Editing a nanobody against HPr

A glutamate on one strand of the phosphocarrier protein HPr, from the Terrabacteria group, met two side chains of the starting nanobody at once: a histidine and an arginine.

The target sequence: MIIVRHKVGLHARPAAMFVKTAIKYTSQITVENLCNQSEPVNAKSILGILSSGVEMNHQIQITAEGEDEEEAVAALCELIETNFGEAH

The starting nanobody, numbered sequentially along its chain: EVQVVESGGGLVQPGGSLRLSCAASGFSSSSRLLHMGWYRQAPGNQHERVAIIDSSGKAVYPDSVKGRFTISRDNAKNTGYLQMNSLKSEDTAVYYCAAVIRGSLRKRYWGQGTQVTVSS

Predicted starting complex, target first:
């Protein structure tokens, strides 16, 4: 479980980078916005990510299932923690 | 087939305690409970998440219940628990358990709810 700190949440460039990172892995990956009632969404779908409504300071649950599930979660968490490559 | 059943609700005085249970069943032995959450809904309000616990045992709470509520899990029984202490009248709600199961990541399985009433 991780907090998205980017001022636009998971929209625009952050959403594109998140999806671009997620598609590198073979695992099934879902994102669940813990701050609203949305269902888990496919992390590899830009439309799915945008529909999850993740805003600044929202908490999300990333879940992966597959051969590279641990690597997938680690990469996505690192992307969020490094603020999508932007200065903190 | 997958079933989530809550229990342990009831009537309690302010300052009292209750322990809720959530049993998840109906999935194959090759599957397992990934994470589980407790949600509550008072009349006229939307669901509020009051606890979530992941497969590693990490738990997260909103400020409204932090320090008073504790979520735990027994992986051998696929059961989660919510210990509610120092209950207040504003904790009155129907409490729902929701579970995510390996092999069905895109689906959150909900129980039917258990009523918790805090009243003097």
């Amino acid at each position: 479980m991780i907090i998205v700190r980017h001022k636009v949440g998971l929209h625009a460039r952050p959403a594109a980078m998140f999806v671009k990172t997620a598609i590198k892995y073979t695992s099934q990956i879902t994102v669940e916005n813990l701050c609203n009632q949305s269902e888990p969404v496919n992390a590899k779908s830009i439309l799915g990510i945008l529909s999850s409504g993740v805003e600044m300071n929202h908490q999300i649950q990333i879940t992966a299932e597959g051969e590279d599930e641990e690597e997938a979660v680690a990469a996505l968490c690192e992307l969020i923690e490094t603020n999508f490559g932007e200065a903190h | 087939e997958v079933q989530v059943v809550e229990s342990g609700g009831g009537l309690v005085q302010p300052g009292g305690s209750l322990r809720l249970s959530c049993a998840a069943s109906g999935f194959s032995s090759s599957s397992r409970l990934l994470h589980m959450g407790w949600y509550r809904q008072a009349p006229g309000n939307q669901h509020e998440r009051v606890a979530i616990i992941d497969s590693s045992g990490k738990a997260v709470y909103p400020d409204s219940v932090k320090g008073r509520f504790t979520i735990s899990r027994d992986n051998a029984k696929n059961t989660g628990y919510l210990q509610m202490n120092s209950l207040k009248s504003e904790d009155t709600a129907v409490y729902y358990c929701a579970a995510v199961i390996r092999g069905s990541l895109r689906k959150r399985y909900w129980g039917q709810g258990t009523q918790v009433t805090v009243s003097s």

That glutamate, target Glu32, made a hydrogen bond with binder His35 in CDR1 and a salt bridge with Arg108 in CDR3. CDR2 lay against target Met1, Leu34 and Gln59, while CDR3 also reached target Glu65 and Glu69. All structures and binding changes here were computed, not measured. Each step edited the reference, the best design up to that point.

Step 1 was Arg108Pro, which I'd call a predicted loser for binding. The arginine had paired with target Glu32 and hydrogen-bonded to the backbone of Ser38. Proline can do neither, a plausible reason why the variant had no reliable pose.

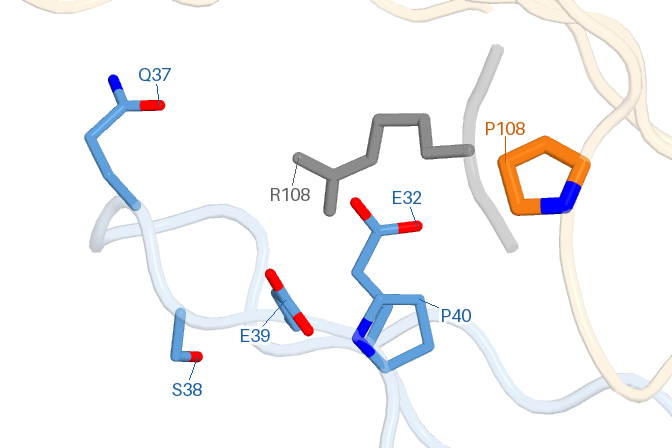
Arg108Pro near target Glu32 and Ser38, with the old side chain gray, the new one orange and target residues blue. Dashes in these pictures mark polar contacts in a single prediction; some don't hold up in repeat predictions, and the text doesn't count them.

Step 2 tried His35Tyr + Ala59Thr + Val60Phe. Of reference and variant, the better predicted binder was the variant. Tyr35 kept the hydrogen bond to target Glu32 and added packing against Gln61. In CDR2, Thr59 only grazed the target, while Phe60 extended valine's contacts with target Met1 and Gln59 to Leu34 and Cys35. Binder Tyr39 also gained a hydrogen bond to Glu32. The larger rings probably filled the interface better, though no edit was isolated. All three were carried forward.

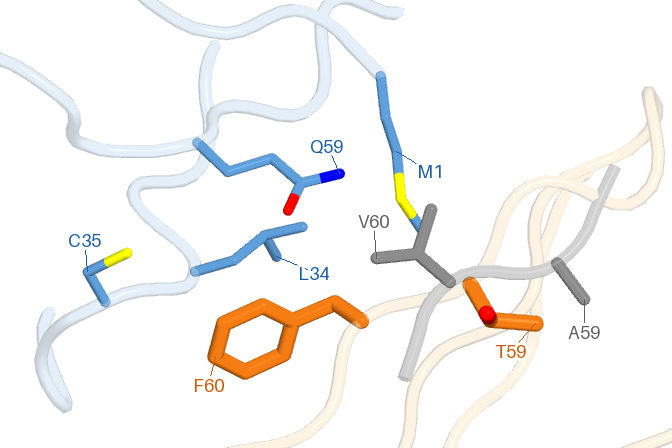
Val60Phe and Ala59Thr beside target Met1, Leu34, Cys35 and Gln59.

With Tyr35His + Asp54Trp + Phe60Lys in step 3, predicted binding fell sharply. No dependable pose emerged. In CDR2, Asp54 had hydrogen-bonded to the backbone of target Met1. Tryptophan may have crowded that spot, and lysine brought a charge to Phe60's largely nonpolar patch.

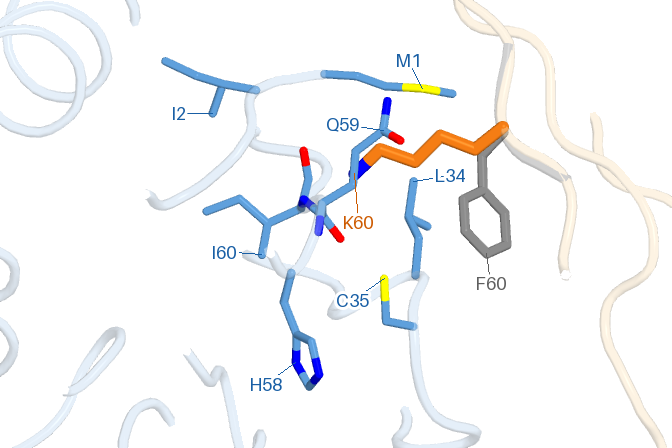
Phe60Lys, laid onto the reference pose, near target Met1, Leu34, Cys35 and Gln59.

I'd call step 4, Tyr35His + Phe60Gln, a loss for predicted binding. His35 still reached target Glu32 and Gln61. Gln60 hydrogen-bonded to target Gln59 but let go of Leu34 and Cys35. Binder Tyr39 and framework Arg49 lost their links to Glu32, and new contacts elsewhere apparently did not compensate.

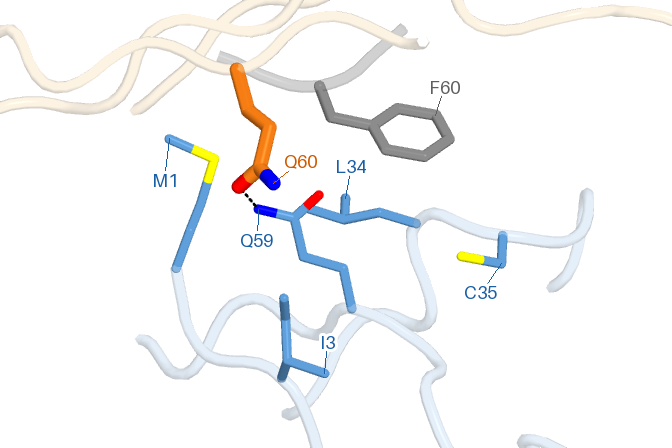
Phe60Gln among target Met1, Leu34, Cys35 and Gln59.

Step 5 set Asp54Glu + Arg102Lys + Gly103Ala against the reference, and the better predicted binder was the reference by far. Asp54 had held target Met1, while in CDR3 Arg102 paired with target Glu69 and Gly103 made a backbone hydrogen bond to Glu65. The variant kept every charge yet could not be placed reliably, suggesting that reach or backbone freedom mattered.

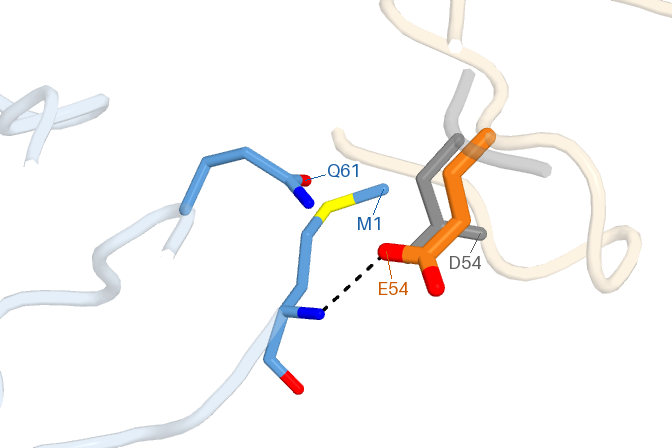
Asp54Glu next to target Met1 and Gln61.

Under Phe60Met + Arg108His, step 6, modelled binding dropped steeply. The pose was uncertain, but histidine is short and mostly neutral, an unlikely substitute in the salt bridge to target Glu32. Methionine also lacks the flat face that Phe60 had offered target Leu34 and Cys35.

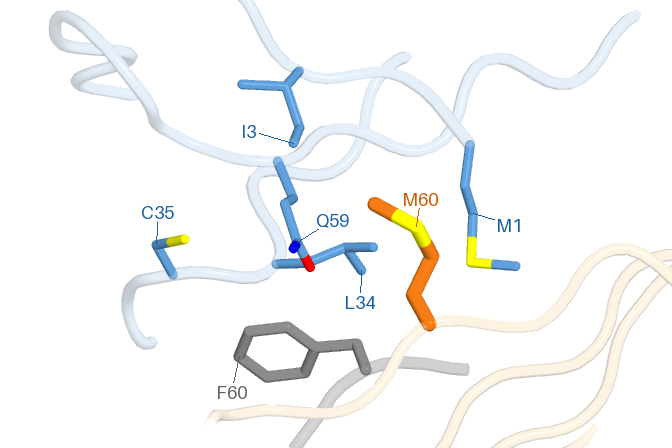
Phe60Met with target Met1, Leu34, Cys35 and Gln59.

Step 7, Tyr35Ser + Phe60Leu + Arg108Ile, I'd call a heavy predicted loss. It replaced two partners of target Glu32 with a short side chain and a nonpolar one, and removed the ring at binder position 60. With no trustworthy pose, the blame could not be divided.

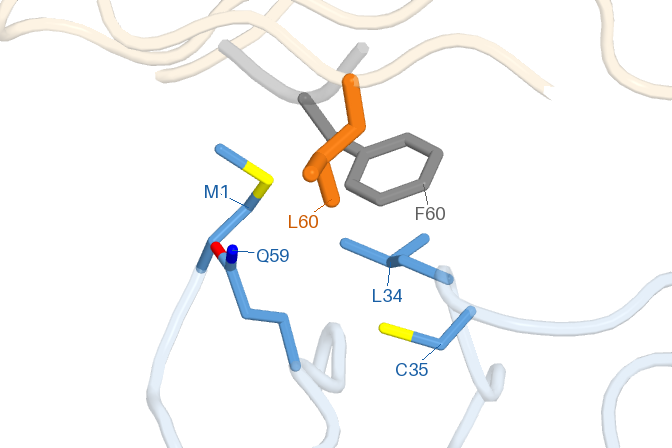
Phe60Leu near target Met1, Leu34, Cys35 and Gln59.

Between the reference and step 8's Leu34Tyr + Leu105Ile, the prediction favored the variant. The binder's own Leu34, in CDR1, had only brushed target Thr63, whereas tyrosine rested on both Thr63 and Glu65. In CDR3, Ile105 kept leucine's contacts with target Gln28, Thr30, Thr63 and Ala64 and added Glu65. Together they seemed to cover these strands more fully, and both were kept.

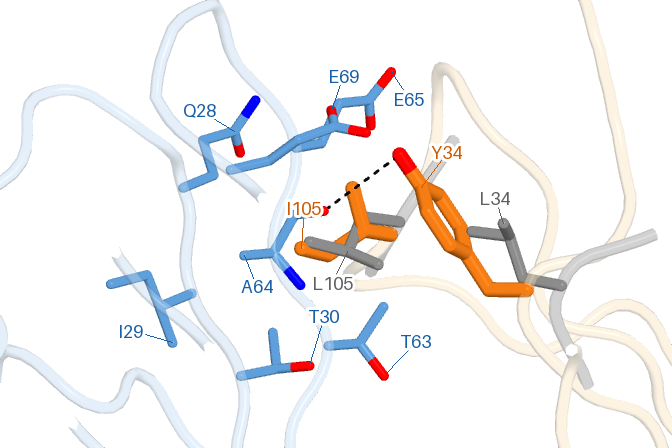
Leu105Ile and Leu34Tyr by target Gln28, Thr30, Thr63 and Glu65.

Step 9 introduced Tyr35Trp + Asp54Ile + Phe60Tyr, and expected binding went far down. No convincing pose was found. Isoleucine could not reproduce Asp54's side-chain hydrogen bonding at target Met1, and the bulkier rings may have fitted poorly near target Glu32 and Leu34.

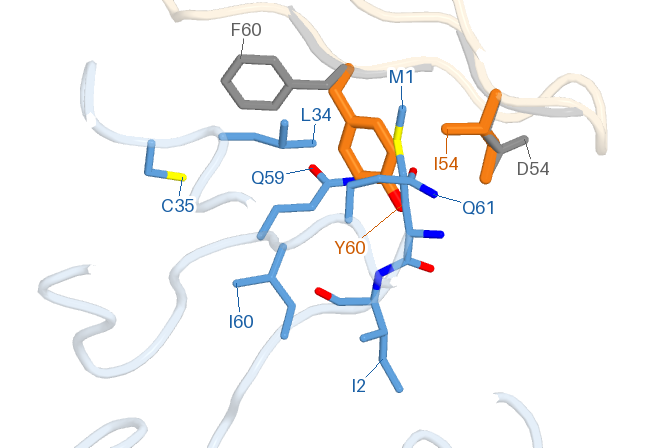
Phe60Tyr and Asp54Ile, laid onto the reference pose, near target Met1, Leu34, Cys35 and Gln59.

I'd call Arg108Tyr, step 10, a loser by a wide predicted margin. Arginine had been bridging target Glu32 and Glu39. The tyrosine variant had no settled pose, which suggested that this acidic spot needed a positive charge.

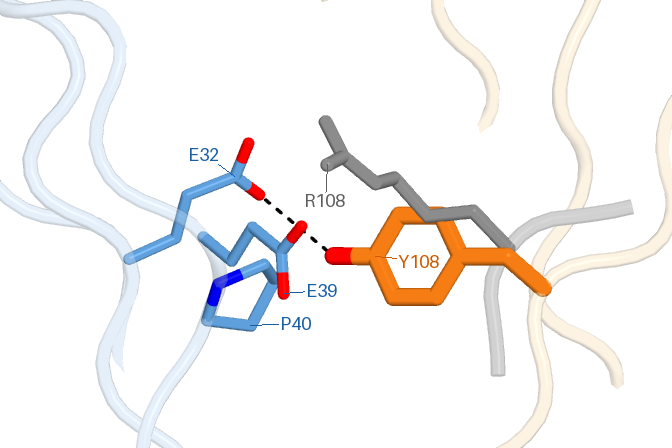
Arg108Tyr beside target Glu32, Glu39 and Pro40.

Step 11 compared Ile52Val with the reference, and the better predicted binder was the variant. In CDR2, isoleucine had been touching only target Met1, while the smaller valine reached target Leu34 too. Binder Arg108 also regained contact with target Pro40. Trimming one carbon perhaps let the surfaces settle closer, and Val52 stayed.

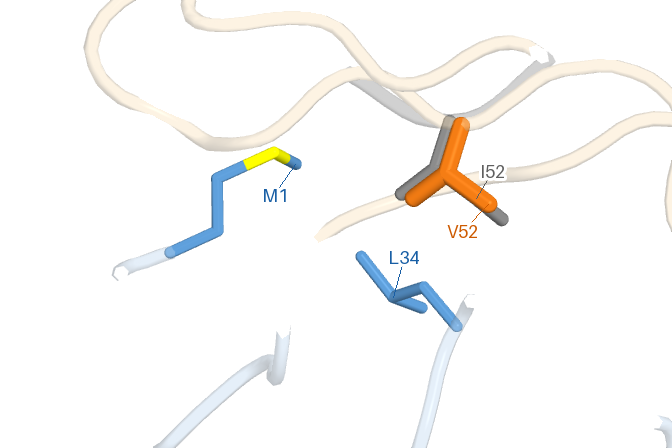
Ile52Val with target Met1 and Leu34.

With Phe60Ile + Ile105Val + Arg108Lys in step 12, computed binding plunged. The edits shortened side chains facing target Leu34, Thr63 and Glu32 respectively. Lost reach was a possible cause, but the pose was too uncertain to show where.

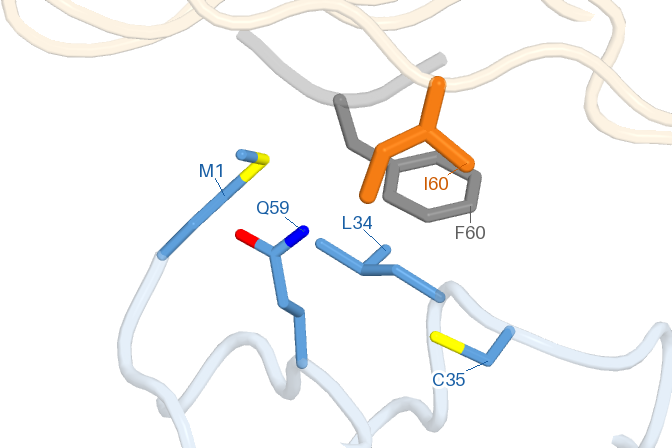
Phe60Ile near target Met1, Leu34, Cys35 and Gln59.

Step 13 was Tyr35Phe, which I'd call a large predicted loss. The ring still lay on target Gln61, but its hydrogen bond and packing with Glu32 vanished. Binder Val52 also lost target Leu34, and Arg108 lost target Glu39. Since only a hydroxyl was removed, its bond probably helped align the wider interface.

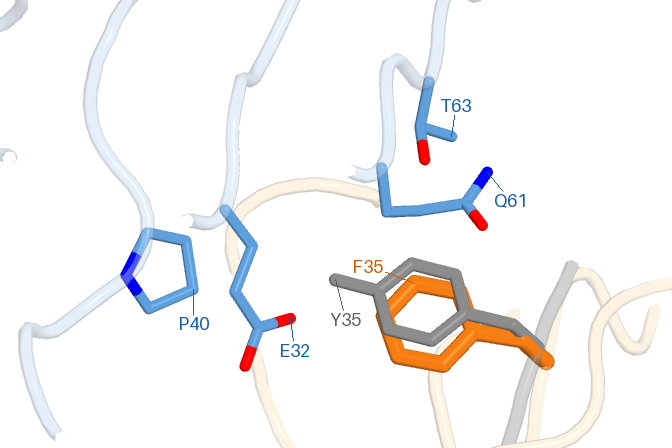
Tyr35Phe among target Glu32, Pro40, Gln61 and Thr63.

Of the reference and step 14's Val52Ile + Phe60Leu, the reference was predicted to bind far better. Both original residues had pressed against target Met1 and Leu34, and the variant lacked a credible pose. It undid step 11, and leucine may also have covered that patch less well than a ring.

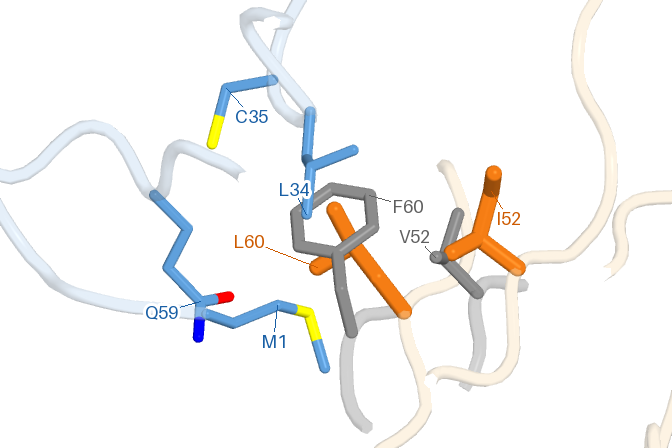
Phe60Leu and Val52Ile beside target Met1, Leu34, Cys35 and Gln59.

Step 15 brought Phe60Met + Arg102Phe, and predicted binding went down a long way. Phenylalanine could not replace Arg102's salt bridge to target Glu69, and the ring over target Leu34 was gone again. Either might explain the absence of a firm pose.

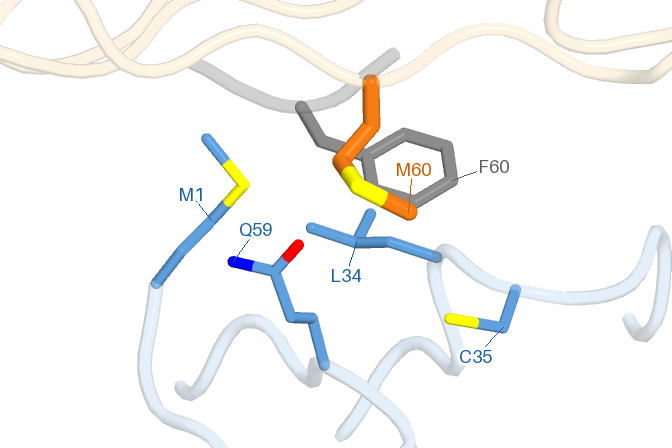
Phe60Met by target Met1, Leu34, Cys35 and Gln59.

I'd call step 16, Phe60Met + Ile105Leu, a severe loss in modelled binding. The pose was unresolved. Leucine had sat against target Gln28 and Thr63 in earlier references, so losing Phe60's packing seemed the likelier cause, though the edits were not separated.

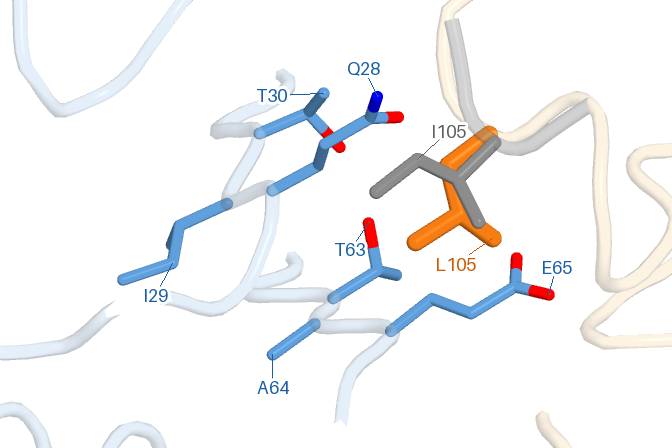
Ile105Leu near target Gln28, Thr30, Thr63 and Glu65.

Step 17 tested Ser104Asp + Arg108Lys, and of the two designs, the better predicted binder was the variant. In CDR3, Asp104 only skimmed target Glu65, as serine had. Lys108 kept the salt bridge to target Glu32 and the contact with Pro40 but gave up Glu39. Binder Thr59 gained a backbone hydrogen bond to target Gln59, while binder Tyr39 lost its bond to Glu32. These contacts did not clearly explain the gain. Both edits were kept.

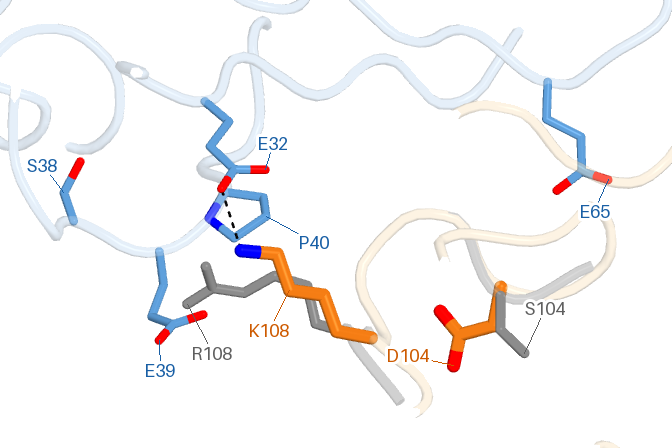
Arg108Lys and Ser104Asp with target Glu32, Glu39, Pro40 and Glu65.

That variant was the best overall, predicted to bind far better than the start, with a confidently modelled interface. It carried Leu34Tyr + His35Tyr + Ile52Val + Ala59Thr + Val60Phe + Ser104Asp + Leu105Ile + Arg108Lys.

Its sequence: EVQVVESGGGLVQPGGSLRLSCAASGFSSSSRLYYMGWYRQAPGNQHERVAVIDSSGKTFYPDSVKGRFTISRDNAKNTGYLQMNSLKSEDTAVYYCAAVIRGDIRKKYWGQGTQVTVSS

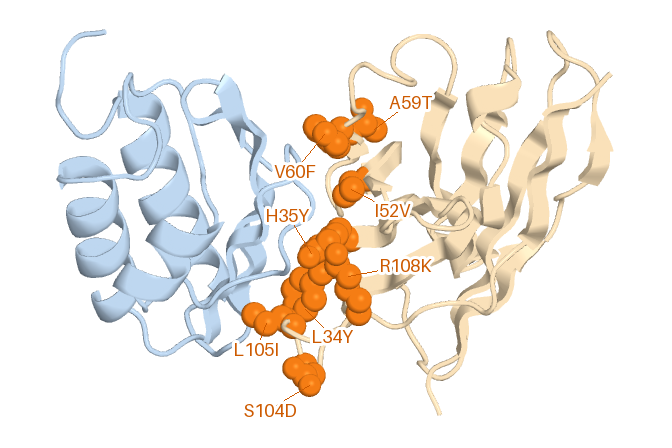
The final complex, with the target pale blue, the binder pale orange and side chains that differ from the start as orange spheres.

The predictions favored a binder that surrounded target Glu32 with a tyrosine hydroxyl at position 35, framework Arg49, and lysine or arginine at 108. Over target Met1, Leu34, Cys35 and Gln59, they favored a compact Val52 and a flat, nonpolar Phe60, with Asp54 bonding to the target backbone. Binder Tyr34 and Ile105 covered the strands around target Thr63, while Arg102 and Gly103 met the acidic edge at target Glu65 and Glu69.

The clearest things to avoid, by these predictions, were a neutral residue at binder position 108 and loss of the hydroxyl at 35. Every variant that replaced Phe60, Asp54 or Arg102 also fared worse, though always alongside other edits.